Q: The target is a zinc-ribbon domain-containing protein from Actinomycetes: MTTTIRIPQAIAAPVELSSHTTSEGTVVWLRCGCGRLRMVFTPDSPADRPTTAGGRTRGCPYCG

The starting binder is this nanobody: EVQLVESGGGLVQPGRSLTLSCAASGFTVSNGYLGWYRQAPGKQRELVAAIFKSHTDYADSVKGRFTISRDNAKNSIYLQMNSLRPEDTALYYCAAFLIRRDPLRSYWGQGTQVTVSS

A: All structures and binding effects here are computed predictions that only experiments could confirm.

Q: With each chain numbered sequentially, what does the binder edit F52->M do?

A: F52, in CDR2, rests against the target's S18 and W29. With methionine, computed binding goes down sharply. No reliable pose emerges, but a flexible chain probably matches the flat tryptophan less well than a ring does.

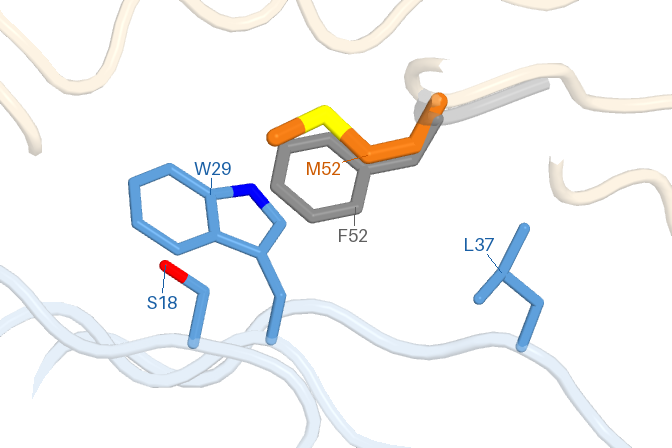
F52->M is overlaid on the earlier pose, with the old side chain gray, the new one orange, and target S18, W29 and L37 blue. Here and below, any dashes link polar atoms that lie close in one sampled model; the text counts only contacts that most of the models share.

Q: What about F97->E, in CDR3?

A: F97 touches the target's M39 and A53. The mutant underperforms in silico and cannot be placed with confidence. A charge likely suits this nonpolar patch poorly.

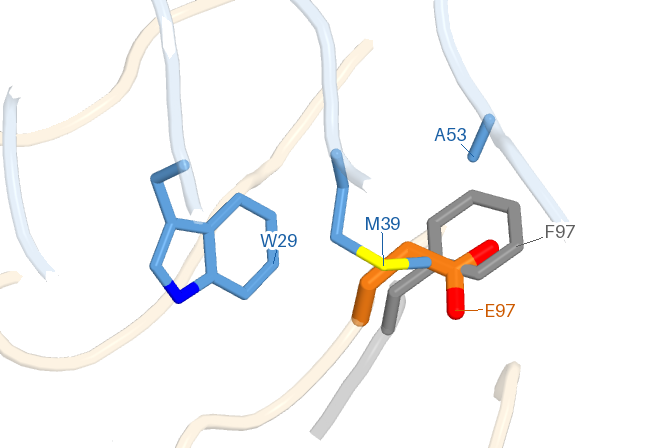
F97->E is shown with target W29, M39 and A53.

Q: And L104->M, in the same loop?

A: L104 lies against target V27, M39 and F41. Predicted binding is weaker. Methionine keeps M39 and reaches target T51 but loses V27 and F41, suggesting that a branched side chain fills this spot better.

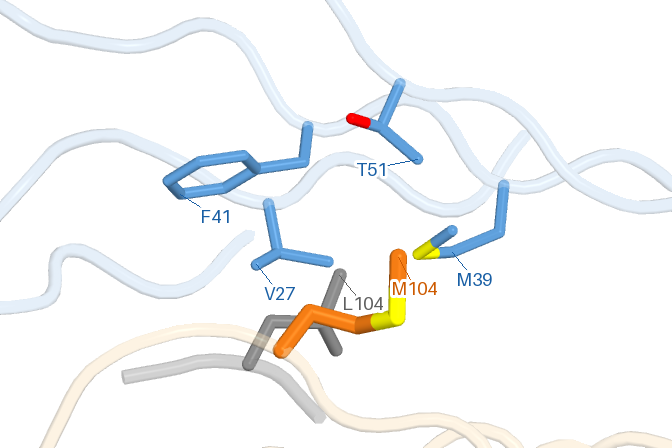
L104->M is shown with target V27, M39, F41 and T51.

Q: How does Y33->V + I51->L + D57->M fare?

A: Y33, in CDR1, contacts target W29, L37, R38, M39 and A53. In CDR2, I51 grazes L37, while D57 touches it and forms a salt bridge with target R36. Both Y33 and D57 hydrogen-bond to L37's backbone. The calculation strongly disfavors the mutant, leaving its pose uncertain. Losing both side-chain hydrogen bonds is a plausible cause.

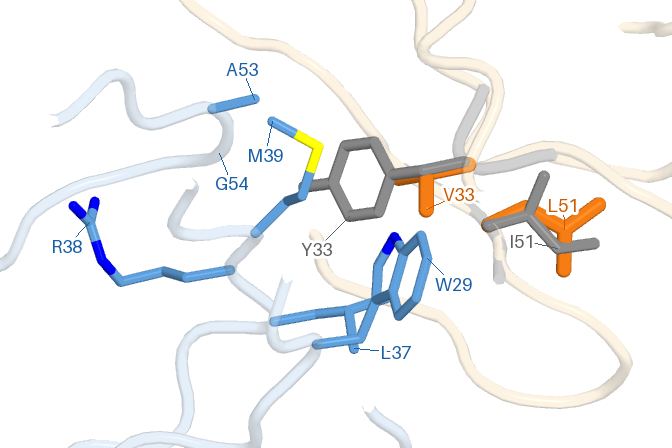
Y33->V + I51->L is overlaid on the earlier pose near target W29, L37 and M39.

Q: What happens with Y33->N + D57->Y + Y58->W?

A: Y33 and D57 hold the target's L37 backbone, and Y58 has a backbone hydrogen bond with target R36. Predicted binding is much weaker, with no dependable structure. The smaller residue at 33 and the missing charge at 57 may both matter.

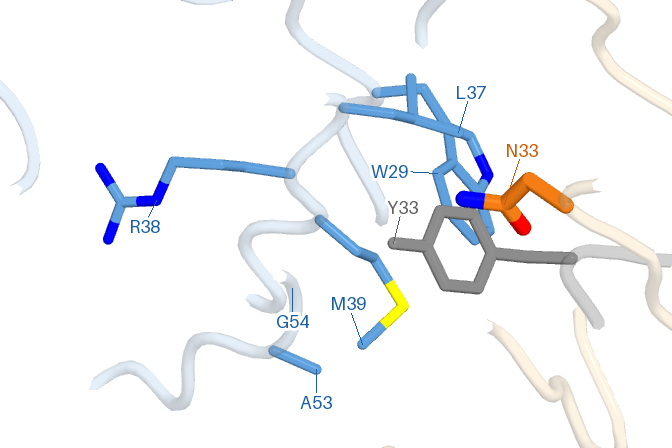
Y33->N is shown with target W29, L37, R38 and M39.

Q: And A50->F + D57->E + D102->Y?

A: A50, in CDR2, just brushes target L37, and D57 pairs with target R36. D102, in CDR3, touches target T22 and hydrogen-bonds to S23. Computed binding goes down steeply, and the new contacts are unclear. Phenylalanine and the longer glutamate might crowd the strand carrying L37.

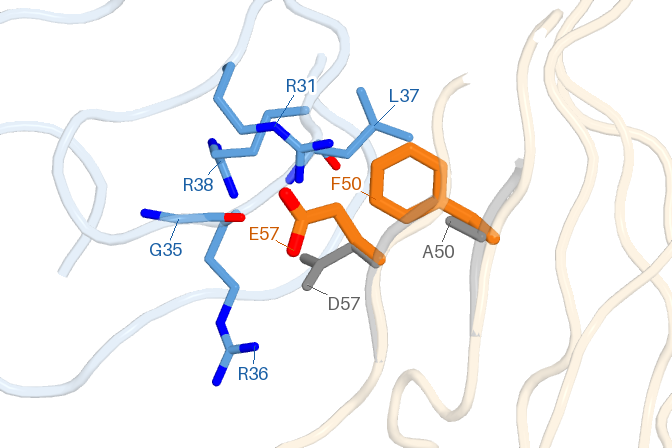
A50->F + D57->E is overlaid on the earlier pose near target R36, L37 and R38.

Q: What of H55->F + D57->G + F97->Y?

A: H55, in CDR2, leans on target L17 and L37, D57 on target R36 and L37, and F97 on target M39 and A53. This mutant underperforms by a wide margin in silico and has no trustworthy pose. Glycine cannot make the salt bridge, though the edits' effects cannot be separated here.

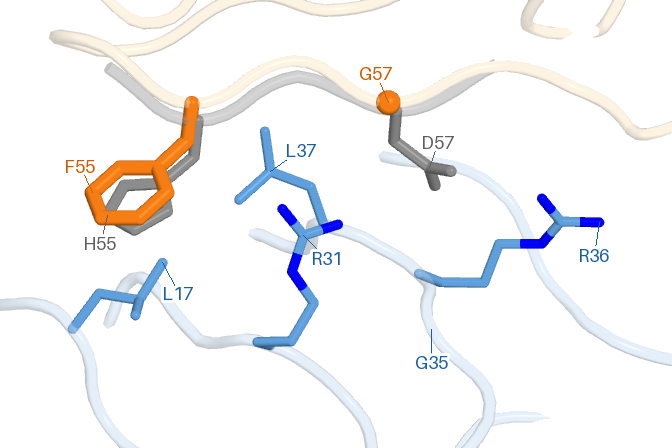
H55->F + D57->G is overlaid on the earlier pose near target L17, R36 and L37.

Q: How about T56->E + Y58->W + D102->S?

A: T56 and Y58, in CDR2, make backbone hydrogen bonds with target R31 and R36 respectively, while D102 bonds to target S23. The combination is disfavored by the calculation. Without a reliable pose, the cause stays open.

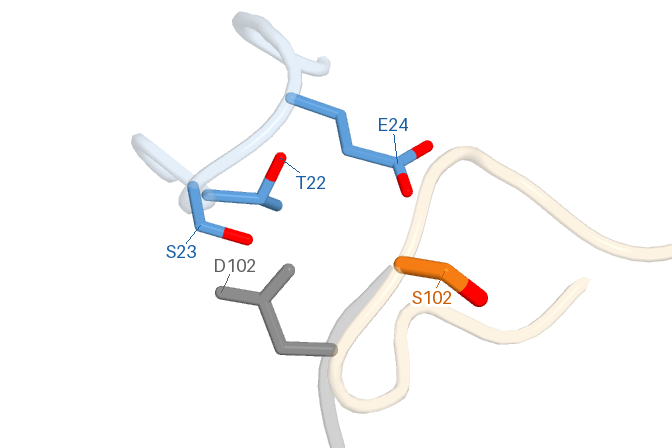
D102->S is overlaid on the earlier pose near target T22, S23 and E24.

Q: What does D102->G do alone?

A: D102 sits against target T22 and S23, hydrogen-bonding to the serine's backbone and side chain. Computed binding goes up, making this mutant the current lead. G102 forms a backbone hydrogen bond with target E24, and binder I99 trades target T22 for M39 and F41, although binder Y33 and F97 lose some packing. Glycine's flexibility may let CDR3 settle more comfortably.

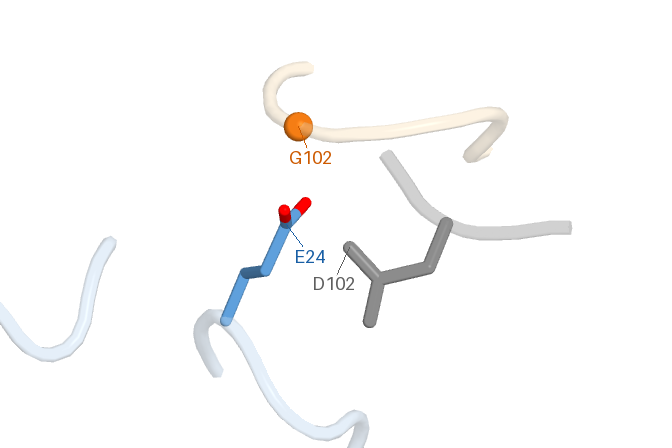
D102->G is shown near target E24, with the old binder laid onto the new pose.

Q: With G102 kept, what about F52->H + D57->E + F97->R?

A: F52 meets target S18 and W29, D57 pairs with target R36, and F97 now touches target A53. Predicted binding is far weaker, and no pose is convincing. Polar replacements for two hydrophobic rings could be costly, as could the longer acid.

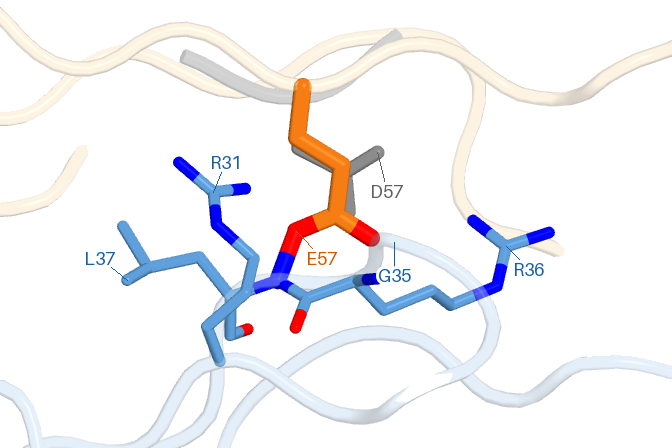
D57->E is shown with target R31, G35, R36 and L37.

Q: And L104->I?

A: In the current lead, L104 contacts target M39, T51 and T52. Isoleucine outperforms it in silico and is carried forward. It keeps those partners, adds target V40 and F41, and makes a backbone hydrogen bond with T51. Binder R101 also gains a salt bridge to target E24. Branching nearer the backbone seems to fit this surface better.

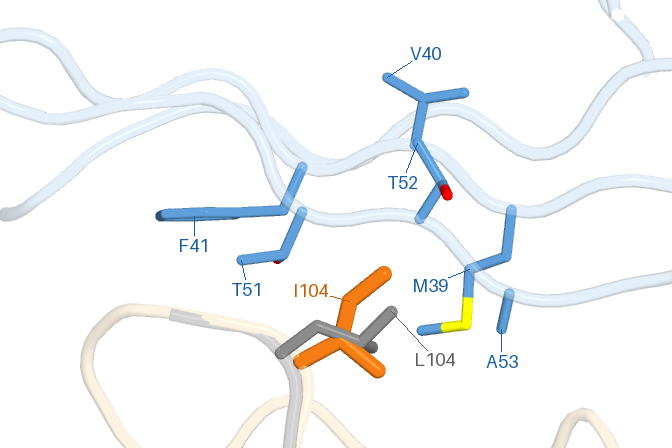
L104->I is shown with target M39, V40, F41, T51 and T52.

Q: How does F52->L compare with the current lead?

A: F52 still covers target S18 and W29. Leucine is heavily disfavored by the calculation. It retains W29 but loses S18, while binder Y33 loses target R38 and M39. The ring may help seat the neighboring interface as well as supply its own contacts.

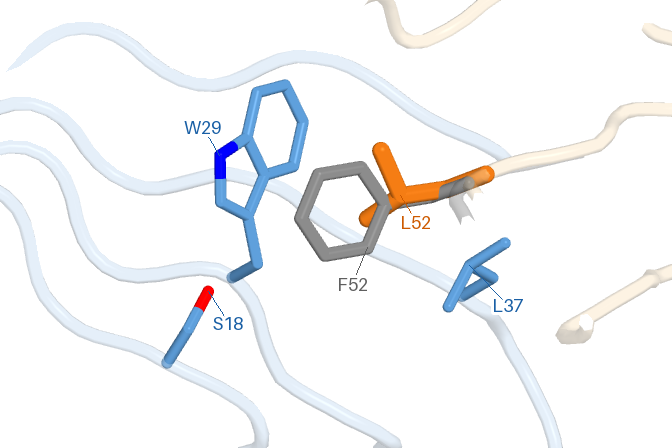
F52->L is shown with target S18, W29 and L37.

Q: What comes of A50->V + Y58->N + P103->L?

A: A50 scarcely reaches target L37, Y58 has its backbone bond with target R36, and P103, in CDR3, touches target T51. Predicted binding is stronger, so all three edits join the current lead. V50 now presses on L37, N58 preserves the backbone bond, and L103 meets target E24 and F41. Added hydrophobic packing is a reasonable explanation, but no single edit can take the credit.

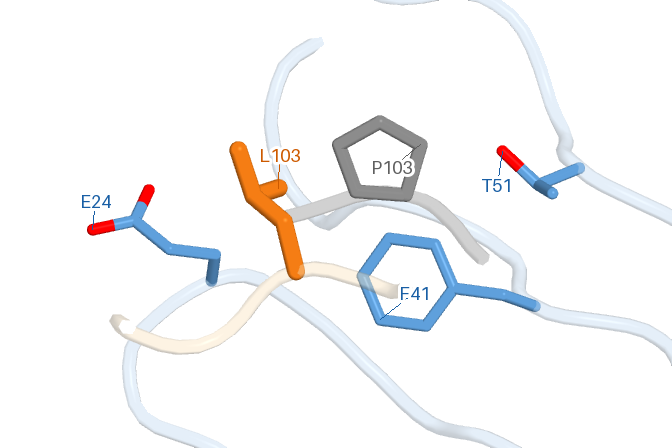
P103->L is shown with target E24, F41 and T51.

Q: From there, what about Y33->M + T56->E + L103->N?

A: Y33 spans the target patch around L37, T56 bonds with target R31, and L103 touches target E24 and F41. Computed binding goes down. M33 keeps most of the packing but lacks target A53 and the hydrogen bond to L37. E56 retains its backbone bond, and N103 keeps only F41. The losses at either 33 or 103 could be responsible.

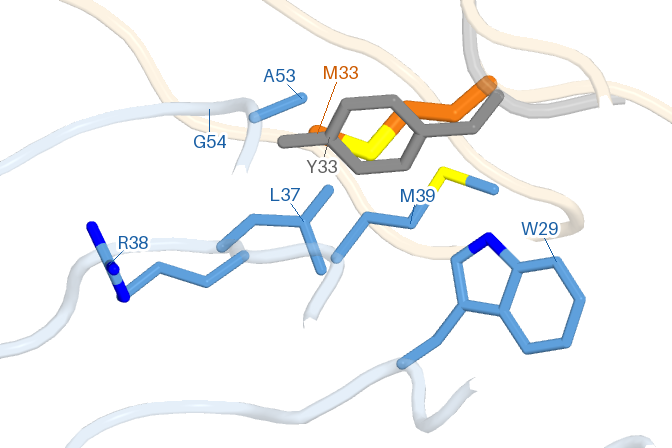
Y33->M is shown with target W29, L37, M39 and A53.

Q: And T56->V + D57->N + G102->A?

A: T56 and G102 have backbone bonds with target R31 and, in the current lead, T22, while D57 pairs with target R36. The mutant greatly underperforms in silico, with no secure placement. Neutralizing the aspartate or restricting the glycine's flexibility might account for it.

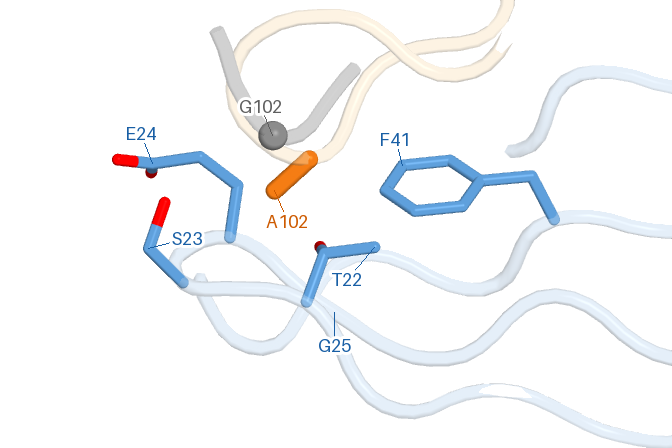
G102->A is overlaid on the earlier pose near target T22, S23 and E24.

Q: What does Y33->F + S54->T + D57->Y give?

A: Y33 and D57 both bond to the target's L37 backbone, whereas binder S54, in CDR2, has no steady partner. Predicted binding is much weaker, and the geometry is unresolved. Phenylalanine lacks the hydroxyl and tyrosine lacks the charge, so lost polar anchoring is a likely factor.

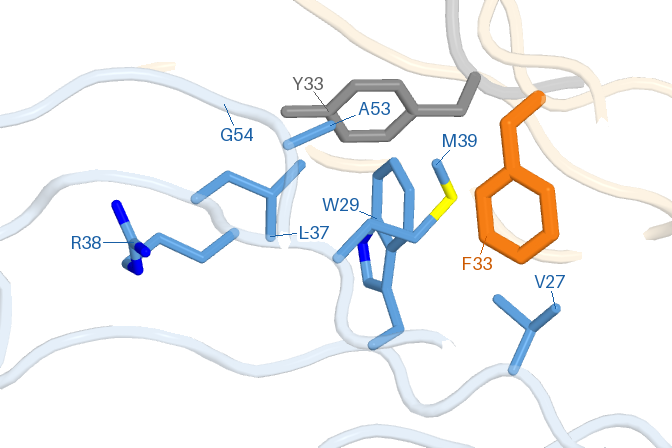
Y33->F is shown with target W29, L37, R38 and M39.

Q: How about F52->D + D57->S + I99->L?

A: F52 contacts target S18 and W29, D57 target R36 and L37, and I99, in CDR3, target H20 and T22. The calculation strongly disfavors this set and offers no firm pose. Removing both an aromatic contact and a salt bridge probably contributes, while the effect at 99 is unknown.

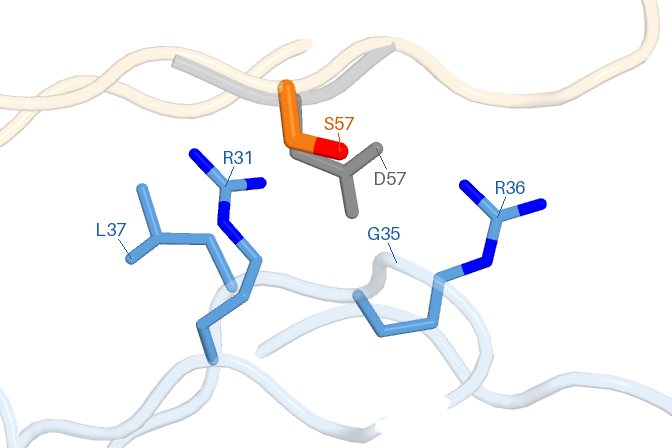
D57->S is overlaid on the earlier pose near target R31, R36 and L37.

Q: What does F52->L do now that V50, N58 and L103 are present?

A: F52 has the same target partners, S18 and W29. Computed binding again goes down sharply, this time without a credible pose. Hydrophobicity alone appears insufficient here.

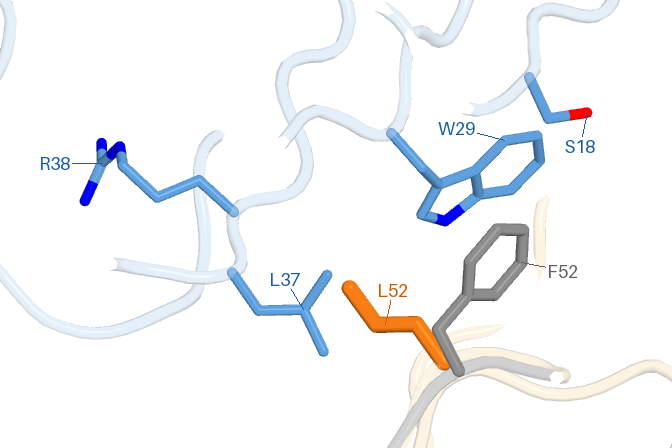
F52->L is overlaid on the earlier pose near target S18, W29, L37 and R38.

Q: And F97->Y by itself?

A: F97 lies against target M39 and A53. Predicted binding is about the same, so the current lead stays. Tyrosine keeps both contacts, and binder F52 picks up target L17. The shared ring apparently does the work, which suggests that H55->F + D57->G + F97->Y suffers mainly from its CDR2 edits, although the background differs.

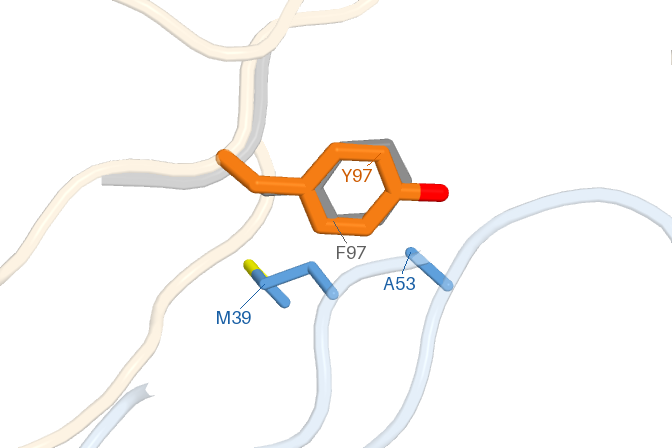
F97->Y is shown with target M39 and A53.

Q: Which design comes out best overall?

A: The one carrying A50->V + Y58->N + D102->G + P103->L + L104->I. Its predicted binding is far stronger than the starting nanobody's, and its interface is modelled with confidence.

Its sequence is: EVQLVESGGGLVQPGRSLTLSCAASGFTVSNGYLGWYRQAPGKQRELVAVIFKSHTDNADSVKGRFTISRDNAKNSIYLQMNSLRPEDTALYYCAAFLIRRGLIRSYWGQGTQVTVSS

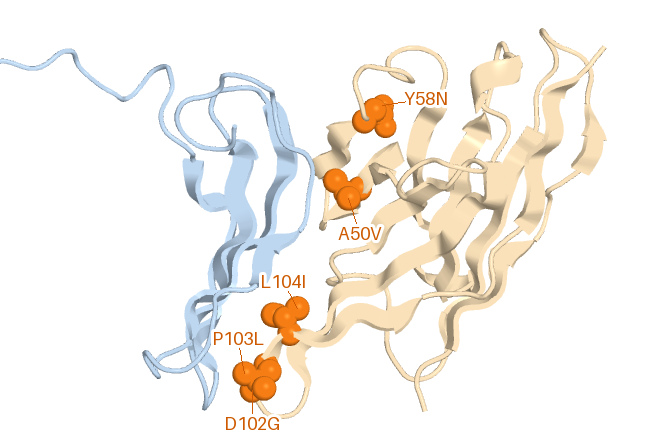
The whole final complex is shown with the target pale blue, the binder pale orange, and side chains that differ from the start as orange spheres.

Q: What does this target want from a binder?

A: The predictions favor aromatic packing around the target's W29 and polar anchoring along its R36 and L37. On the binder, that means phenylalanine at 52, tyrosine at 33 and aspartate at 57. The case for F52 is direct, since methionine or leucine alone greatly weakens predicted binding. Every mutant that changes Y33 or D57 is also disfavored, but each carries other edits, so their importance is inferred.

In CDR3, the predictions favor glycine at 102 beside the target's S23 and E24 loop, isoleucine at 104 against target M39, F41 and T51, and either phenylalanine or tyrosine at 97. Binder V50, N58 and L103 are favored as a group. The calculations argue against a charge at 97, methionine at 104, aliphatic substitutes for F52, and combinations that remove the hydrogen bonds to the target's L37 backbone or D57's salt bridge to target R36.